Scientist: The target is an acetyltransferase family protein from Paraclostridium, possibly a single domain of it, with this sequence: MLITDRLAIRNLTIDDLDILYEYRNNKECSKYQRWEDTSKIYIEYLIDKEKYKIFGVDTGNFAIVNKTSNVIVGDIFFSIKDKTITLGYTIAPKYQRKGYAFEILSEVLLYIDKSFQDYETVALVDPLNEPSIKLLEKLEFVREEYIEKLKSFLYVKV

The starting minibinder is: SLDGLTDAEREVAEQVIQAAPEGDTPRARSLLEKLGNMLRARGVSPEAVKRYLFEVFRRAEEARQ

The two are predicted to dock like this:
């Protein structure tokens, strides 16, 4: 289990449904995300398909939680394909500006360094998403290119 | 599994799956709602309706690749 000073990563559960639905339909939170379907039934499906996945093994979505209260504060996407790890993340609006994204992603990157030899880690970010760009650069990701099909910058960390 | 669907319901489910690569989310949602209503109209339990819709979501995601 991945744990930080304040946070933990665990599987999504049905108890996360209402909070997930709320922030995935929040206009500012969804603005730069690639969520095509944010209906409650689709989010129930997402929880169902992700609930038994193993972090660091399976490609999927996981909960970022307050480690004391077990309340979801955001989610992280982790994908492993062809020696490339793809990360995506969201922190719910009411928990933003507390350093949570930096805290959890720093620990995820440390885990990746320990667990994956010769992998590159990438993130896709909307050029207008300045907070995420600043965060990725602080985490020592480097902008590699703009992918026209995805309308996104590709950030890479080796 | 979709084994318990009628032929009419399966046709609607296939339309959802075929629409997935085109990115027509509003159309796909309308078709999913139609499928859900067809299932409820013949008395399929709420839990079984959900399981059929989940299988359609899974197949739609496979079709998007």

Colleague: All structures and binding effects here are computational predictions, with no experimental measurements behind them.

Scientist: What does phenylalanine do in place of the binder's Arg29?

Colleague: It is predicted to be severely damaging. From the second helix, Arg29 reaches a target loop, where it hydrogen-bonds to the backbone of Glu36 and both packs and forms a salt bridge with Asp37. With phenylalanine, no reliable binding pose emerges. A bulky ring unable to donate hydrogen bonds is probably a poor partner for this acidic loop.

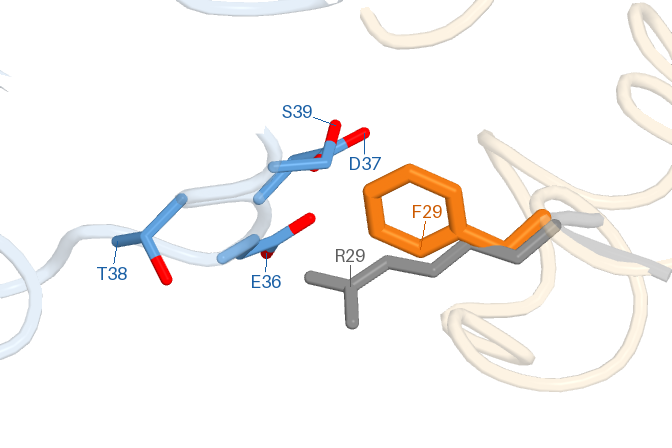
Phenylalanine (orange) in place of Arg29 (gray), overlaid on the earlier pose, with the target's Glu36 to Ser39 in blue. The close-ups each come from a single predicted structure, whose polar contacts are dashed; only those that persist from model to model count as bonds in the text.

Scientist: And arginine in place of Phe57, on the binder's third helix?

Colleague: That is expected to hurt badly. Phe57 rests against the target's Ile41, Tyr42 and Tyr45, a largely hydrophobic patch on a helix, while the arginine variant finds no dependable placement. Burying a charge there would likely be costly.

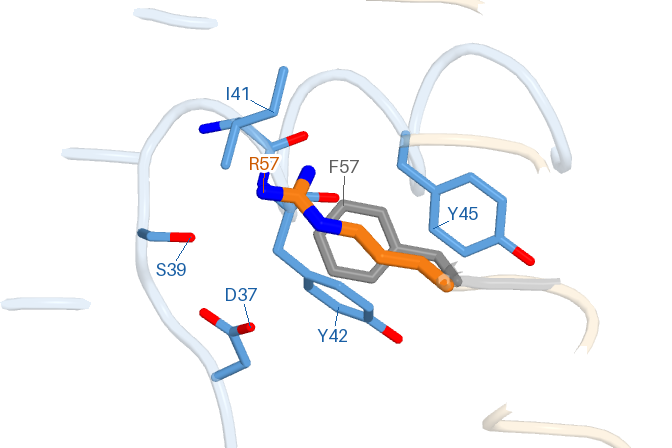
Arginine in place of Phe57, overlaid on the earlier pose near the target's Ile41, Tyr42 and Tyr45.

Scientist: One turn along that helix, what about lysine in place of Glu61?

Colleague: The change is predicted to be strongly deleterious. Glu61 hydrogen-bonds to the target's Tyr42 and Tyr45, packs against Tyr45 and makes a salt bridge with Lys49. Lysine cannot accept those hydrogen bonds and would bring like charges together, which may be why no convincing complex forms.

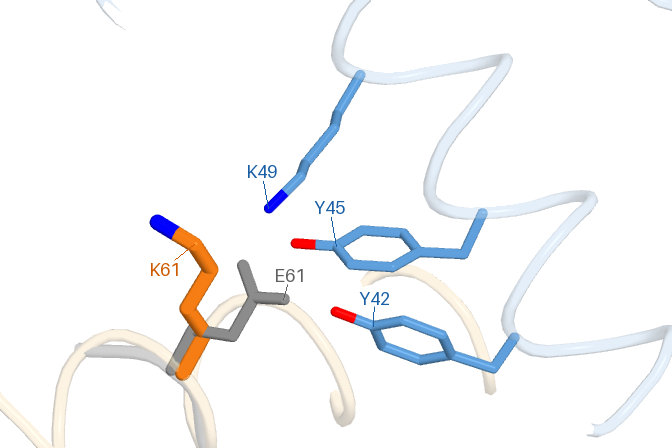
Lysine in place of Glu61, overlaid on the earlier pose beside the target's Tyr42, Tyr45 and Lys49.

Scientist: How does glutamate fare in place of the binder's Lys50?

Colleague: It is predicted to be damaging. Lys50, also on the third helix, touches the target's Ile41 and pairs with Glu44. The variant sits differently, with Glu50 hydrogen-bonding to the target's Tyr42 and Tyr45, packing on Tyr45 and pairing with Lys49. Those are Glu61's partners in the original pose, which suggests that this site attracts a carboxylate and that a second one can pull the binder out of register.

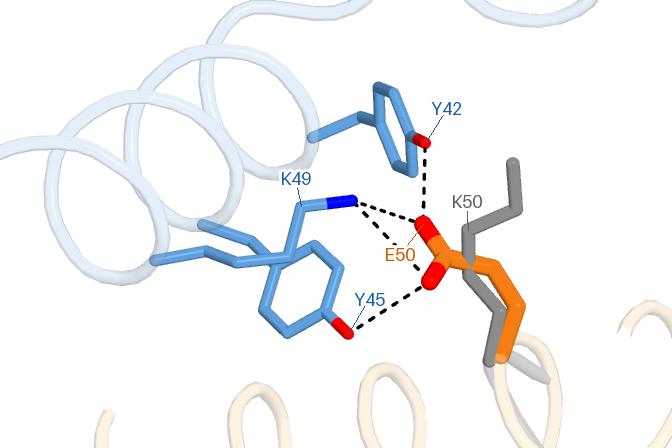
Glutamate in place of Lys50, with the old binder overlaid on the new pose near the target's Tyr42, Tyr45 and Lys49.

Scientist: Suppose the binder has valine in place of Arg58.

Colleague: A heavily damaging effect is predicted. Arg58 lies against the target's Tyr45 and makes a hydrogen bond to it involving the backbone. The valine variant has no trustworthy pose. Valine is short and branches close to the backbone, so it may both cover less of the ring and suit the third helix less well.

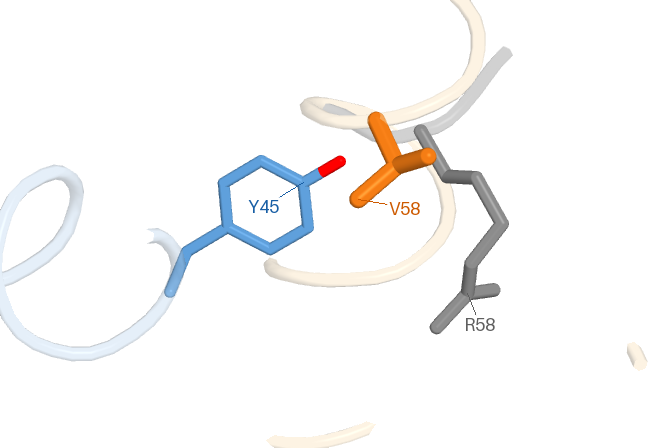
Valine in place of Arg58, overlaid on the earlier pose next to the target's Tyr45.

Scientist: Back at the binder's position 61, what happens with glutamine in place of Glu61?

Colleague: It is expected to hurt a great deal, and again no pose is credible. Glutamine has nearly the same shape and can still hydrogen-bond, but it cannot form the salt bridge with the target's Lys49. The negative charge itself therefore seems important.

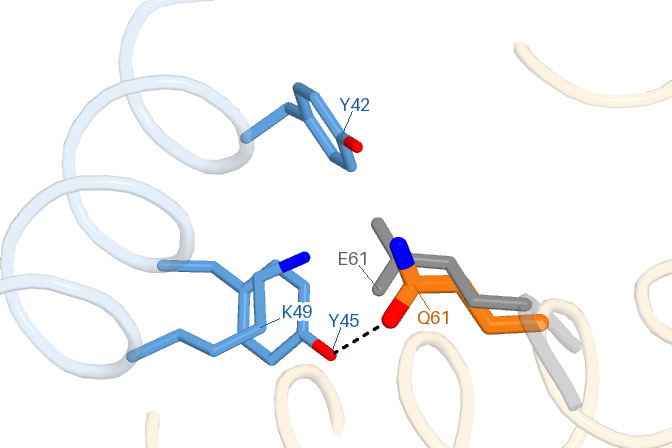
Glutamine in place of Glu61, with the target's Tyr42, Tyr45 and Lys49.

Scientist: The next round combines isoleucine in place of Arg29, glutamine in place of Arg51 and valine in place of Phe57. How does that binder do?

Colleague: Together they are predicted to be deleterious. Ile29 touches the target's Asp37 and Ser39 but gives up arginine's polar bonds. Val57 keeps both target tyrosines and loses Ile41, while position 51, on the third helix, has no lasting contact either way. The binder's Leu32 picks up Ile41 and its Arg64 packs against Glu36, but Lys50 loses both Ile41 and Glu44. No single change can be blamed, and the starting design remains the current lead.

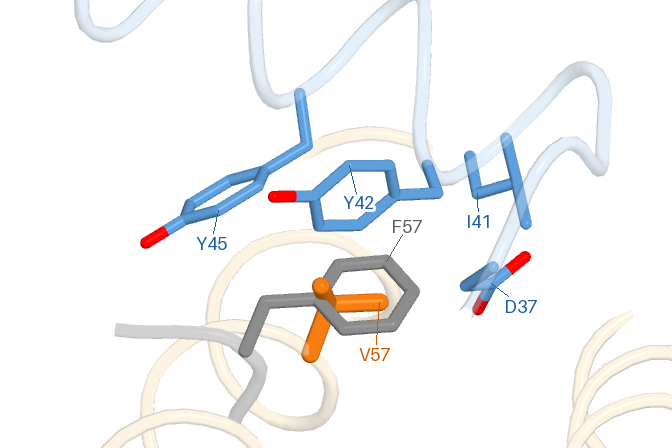
Valine in place of Phe57, with the target's Asp37, Ile41, Tyr42 and Tyr45.

Scientist: What about glutamine in place of the binder's Arg29?

Colleague: This is predicted to be beneficial, and it becomes the current lead. The salt bridge and the bond to the target's Glu36 backbone go, but Gln29 hydrogen-bonds to Asp37 and still packs against it. The binder's Thr25 now meets Asp37 too, while Lys50 comes away from Ile41. A shorter polar side chain may let the second helix settle against the loop, so a salt bridge is not automatically the best choice.

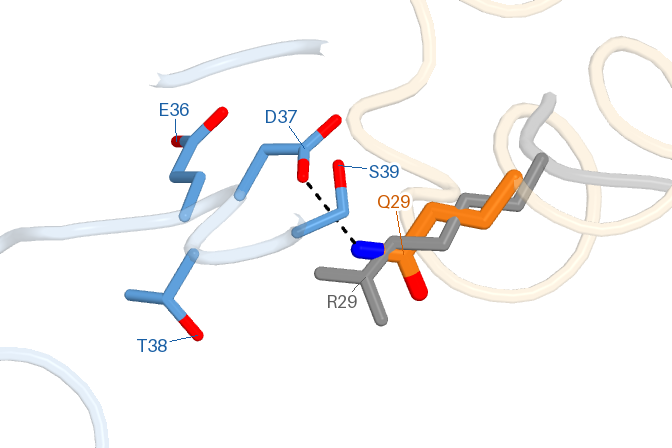
Glutamine in place of Arg29, with the target's Glu36, Asp37, Thr38 and Ser39.

Scientist: On that binder's third helix, take methionine in place of Leu53, valine in place of Phe57 and glutamine in place of Arg64.

Colleague: The combination is expected to hurt. Leu53 sits against the target's Ile41, which methionine only grazes, and Val57 again reaches the tyrosines but misses Ile41. Gln64 has no stable contact to replace arginine's salt bridge with Glu36. The binder's Leu32 gains Ile41, but Gln29 stops packing on Asp37. Thinner packing and the lost charge pair could both contribute.

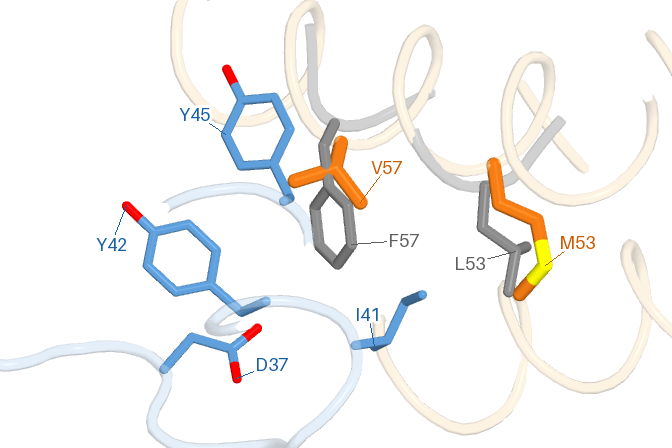
Valine in place of Phe57 and methionine in place of Leu53, with the target's Asp37, Ile41, Tyr42 and Tyr45.

Scientist: What comes of phenylalanine in place of Pro21, in the binder's first helix?

Colleague: It is predicted to be advantageous, so the current lead now carries both Phe21 and Gln29. Neither proline nor phenylalanine makes steady contact with the target, and the contacts do not explain the gain. An effect on the binder's own fold is possible, but that is a guess.

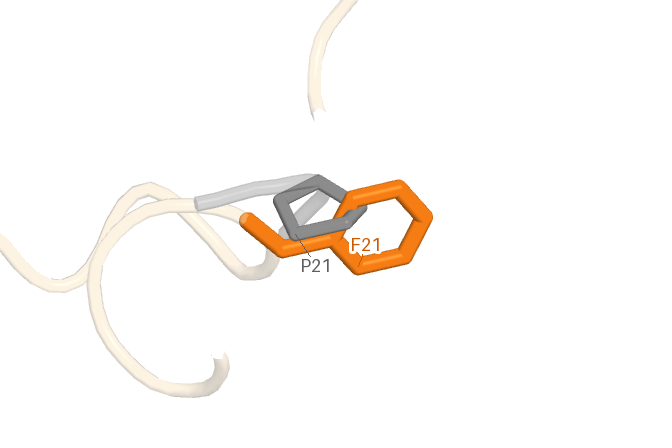
Phenylalanine in place of Pro21, with no target residue close enough to be drawn.

Scientist: And methionine in place of the binder's Phe57?

Colleague: That change is predicted to be deleterious. Methionine touches the same target residues, Ile41, Tyr42 and Tyr45, so no missing partner accounts for it. Perhaps its flexible, unbranched chain fills the patch less snugly.

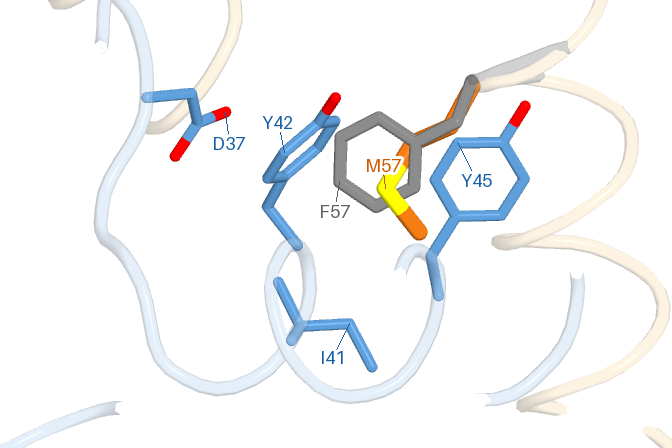
Methionine in place of Phe57, with the target's Asp37, Ile41, Tyr42 and Tyr45.

Scientist: How about leucine in place of the binder's Glu61?

Colleague: Leucine is predicted to be very damaging, leaving no well-defined complex. It could in principle pack against a ring, but it offers nothing to the hydroxyls of the target's Tyr42 and Tyr45 or to the charge of Lys49. Positive, neutral polar and hydrophobic replacements all point to a need for the carboxylate.

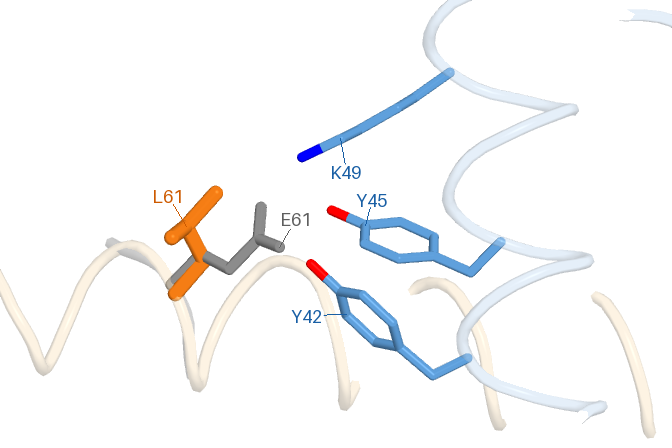
Leucine in place of Glu61, overlaid on the earlier pose by the target's Tyr42, Tyr45 and Lys49.

Scientist: This round gives the binder lysine in place of Thr25, glutamate in place of Lys50 and glutamate in place of Phe57. What is the outcome?

Colleague: The set is expected to hurt severely. In the current lead, Thr25 touches the target's Asp37, Lys50 pairs with Glu44, and Phe57 covers Ile41 and the tyrosines. The variant has no reliable pose. Glu50 is unfavorable by itself in the earlier round, and Glu57 would put a charge on the hydrophobic patch, but their shares cannot be separated from that of Lys25.

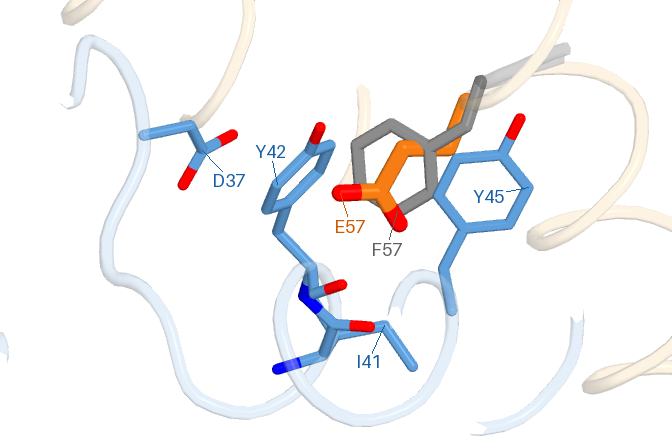
Glutamate in place of Phe57, overlaid on the earlier pose near the target's Asp37, Ile41, Tyr42 and Tyr45.

Scientist: What if the binder has isoleucine in place of Thr25, glutamate in place of Arg27 and leucine in place of Val44?

Colleague: A strongly deleterious result is predicted, with no settled placement on the target. Of the original residues only Thr25 has a steady contact, with the target's Asp37. Arg27 in the second helix and Val44 in a binder loop have none, so the contacts say little about the cause.

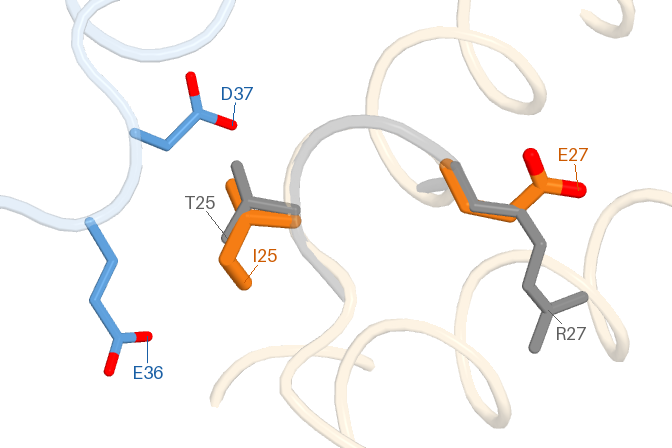
Isoleucine in place of Thr25 and glutamate in place of Arg27, overlaid on the earlier pose near the target's Glu36 and Asp37.

Scientist: And isoleucine in place of Thr25 and leucine in place of Val44, this time with leucine in place of Phe57?

Colleague: These are expected to help, and all three join the current lead. Ile25 packs against the target's Glu36 as well as Asp37, Leu57 keeps Ile41 and both tyrosines, and Leu44 stays off the interface. The binder's Leu32 and Phe54 also gain contact with Ile41. Fuller packing may explain the gain, though no change earns the credit alone. The comparison casts suspicion on Glu27 in the previous round, but position 57 differs too.

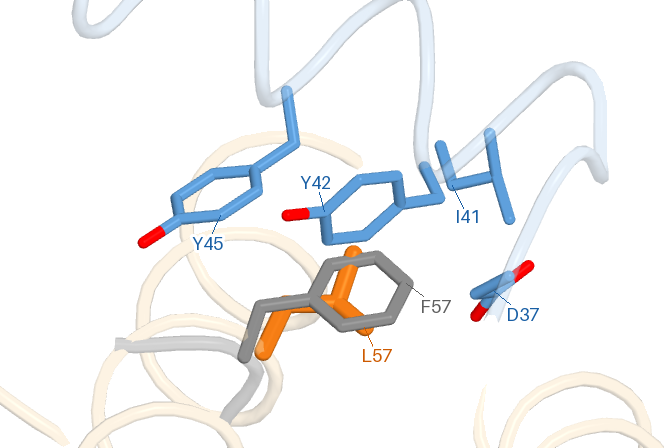
Leucine in place of Phe57, with the target's Asp37, Ile41, Tyr42 and Tyr45.

Scientist: From there, what about threonine in place of the binder's Ile25, isoleucine in place of Gln29 and arginine in place of Glu47?

Colleague: That is predicted to be highly damaging. Thr25 hydrogen-bonds to the target's Glu36 and packs against it, but leaves Asp37. Ile29 touches Asp37 without glutamine's hydrogen bond, and the binder's Leu32 loses Ile41. Position 47, on the third helix, stays out of steady contact. A looser hold by the second helix is a plausible cause, although the changes are not separated.

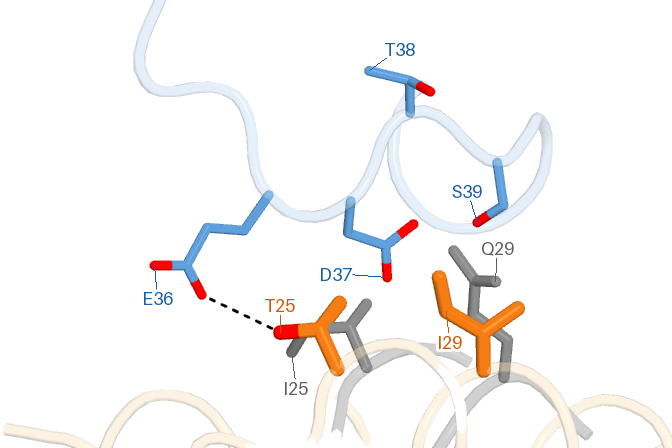
Threonine in place of Ile25 and isoleucine in place of Gln29, with the target's Glu36 to Ser39.

Scientist: Which design comes out best overall?

Colleague: The one carrying Phe21, Ile25, Gln29, Leu44 and Leu57. It has a confidently modelled interface and is predicted to bind far better than the starting design. Its sequence is: SLDGLTDAEREVAEQVIQAAFEGDIPRAQSLLEKLGNMLRARGLSPEAVKRYLFEVLRRAEEARQ

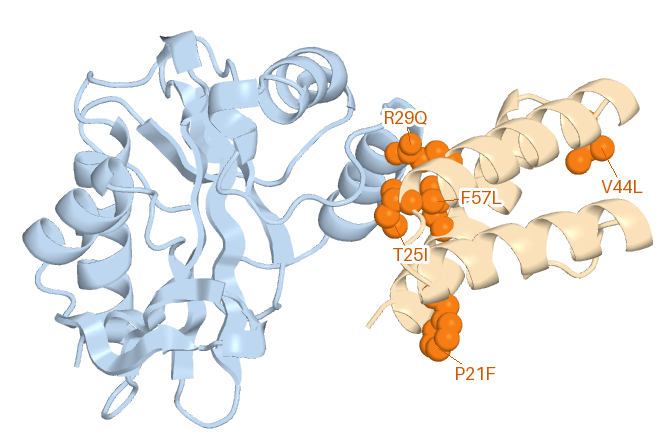
The whole final complex, with the target in pale blue, the binder in pale orange and the side chains that differ from the start as orange spheres.

Scientist: So what does this target want from a binder?

Colleague: The predictions favor hydrophobic cover for the target's Ile41, Tyr42 and Tyr45, supplied by the binder's Leu32, Leu53, Phe54 and Leu57, with the long Arg58 lying against Tyr45. Position 57 works with phenylalanine, or with leucine alongside its companion changes, while methionine and designs with valine or a charge there fare worse.

Around that core, they favor glutamate at binder position 61 for the target's two tyrosines and Lys49, Lys50 opposite Glu44, and Arg64 opposite Glu36, though the last is never changed alone. At the target's acidic loop, they favor a hydrogen-bonding glutamine at binder position 29, with Ile25 packed alongside. Phe21 is favored for reasons the interface does not reveal. On the binder, they argue against removing the charge at 61, reversing it at 50, putting valine at 58 or placing a hydrophobic side chain at 29.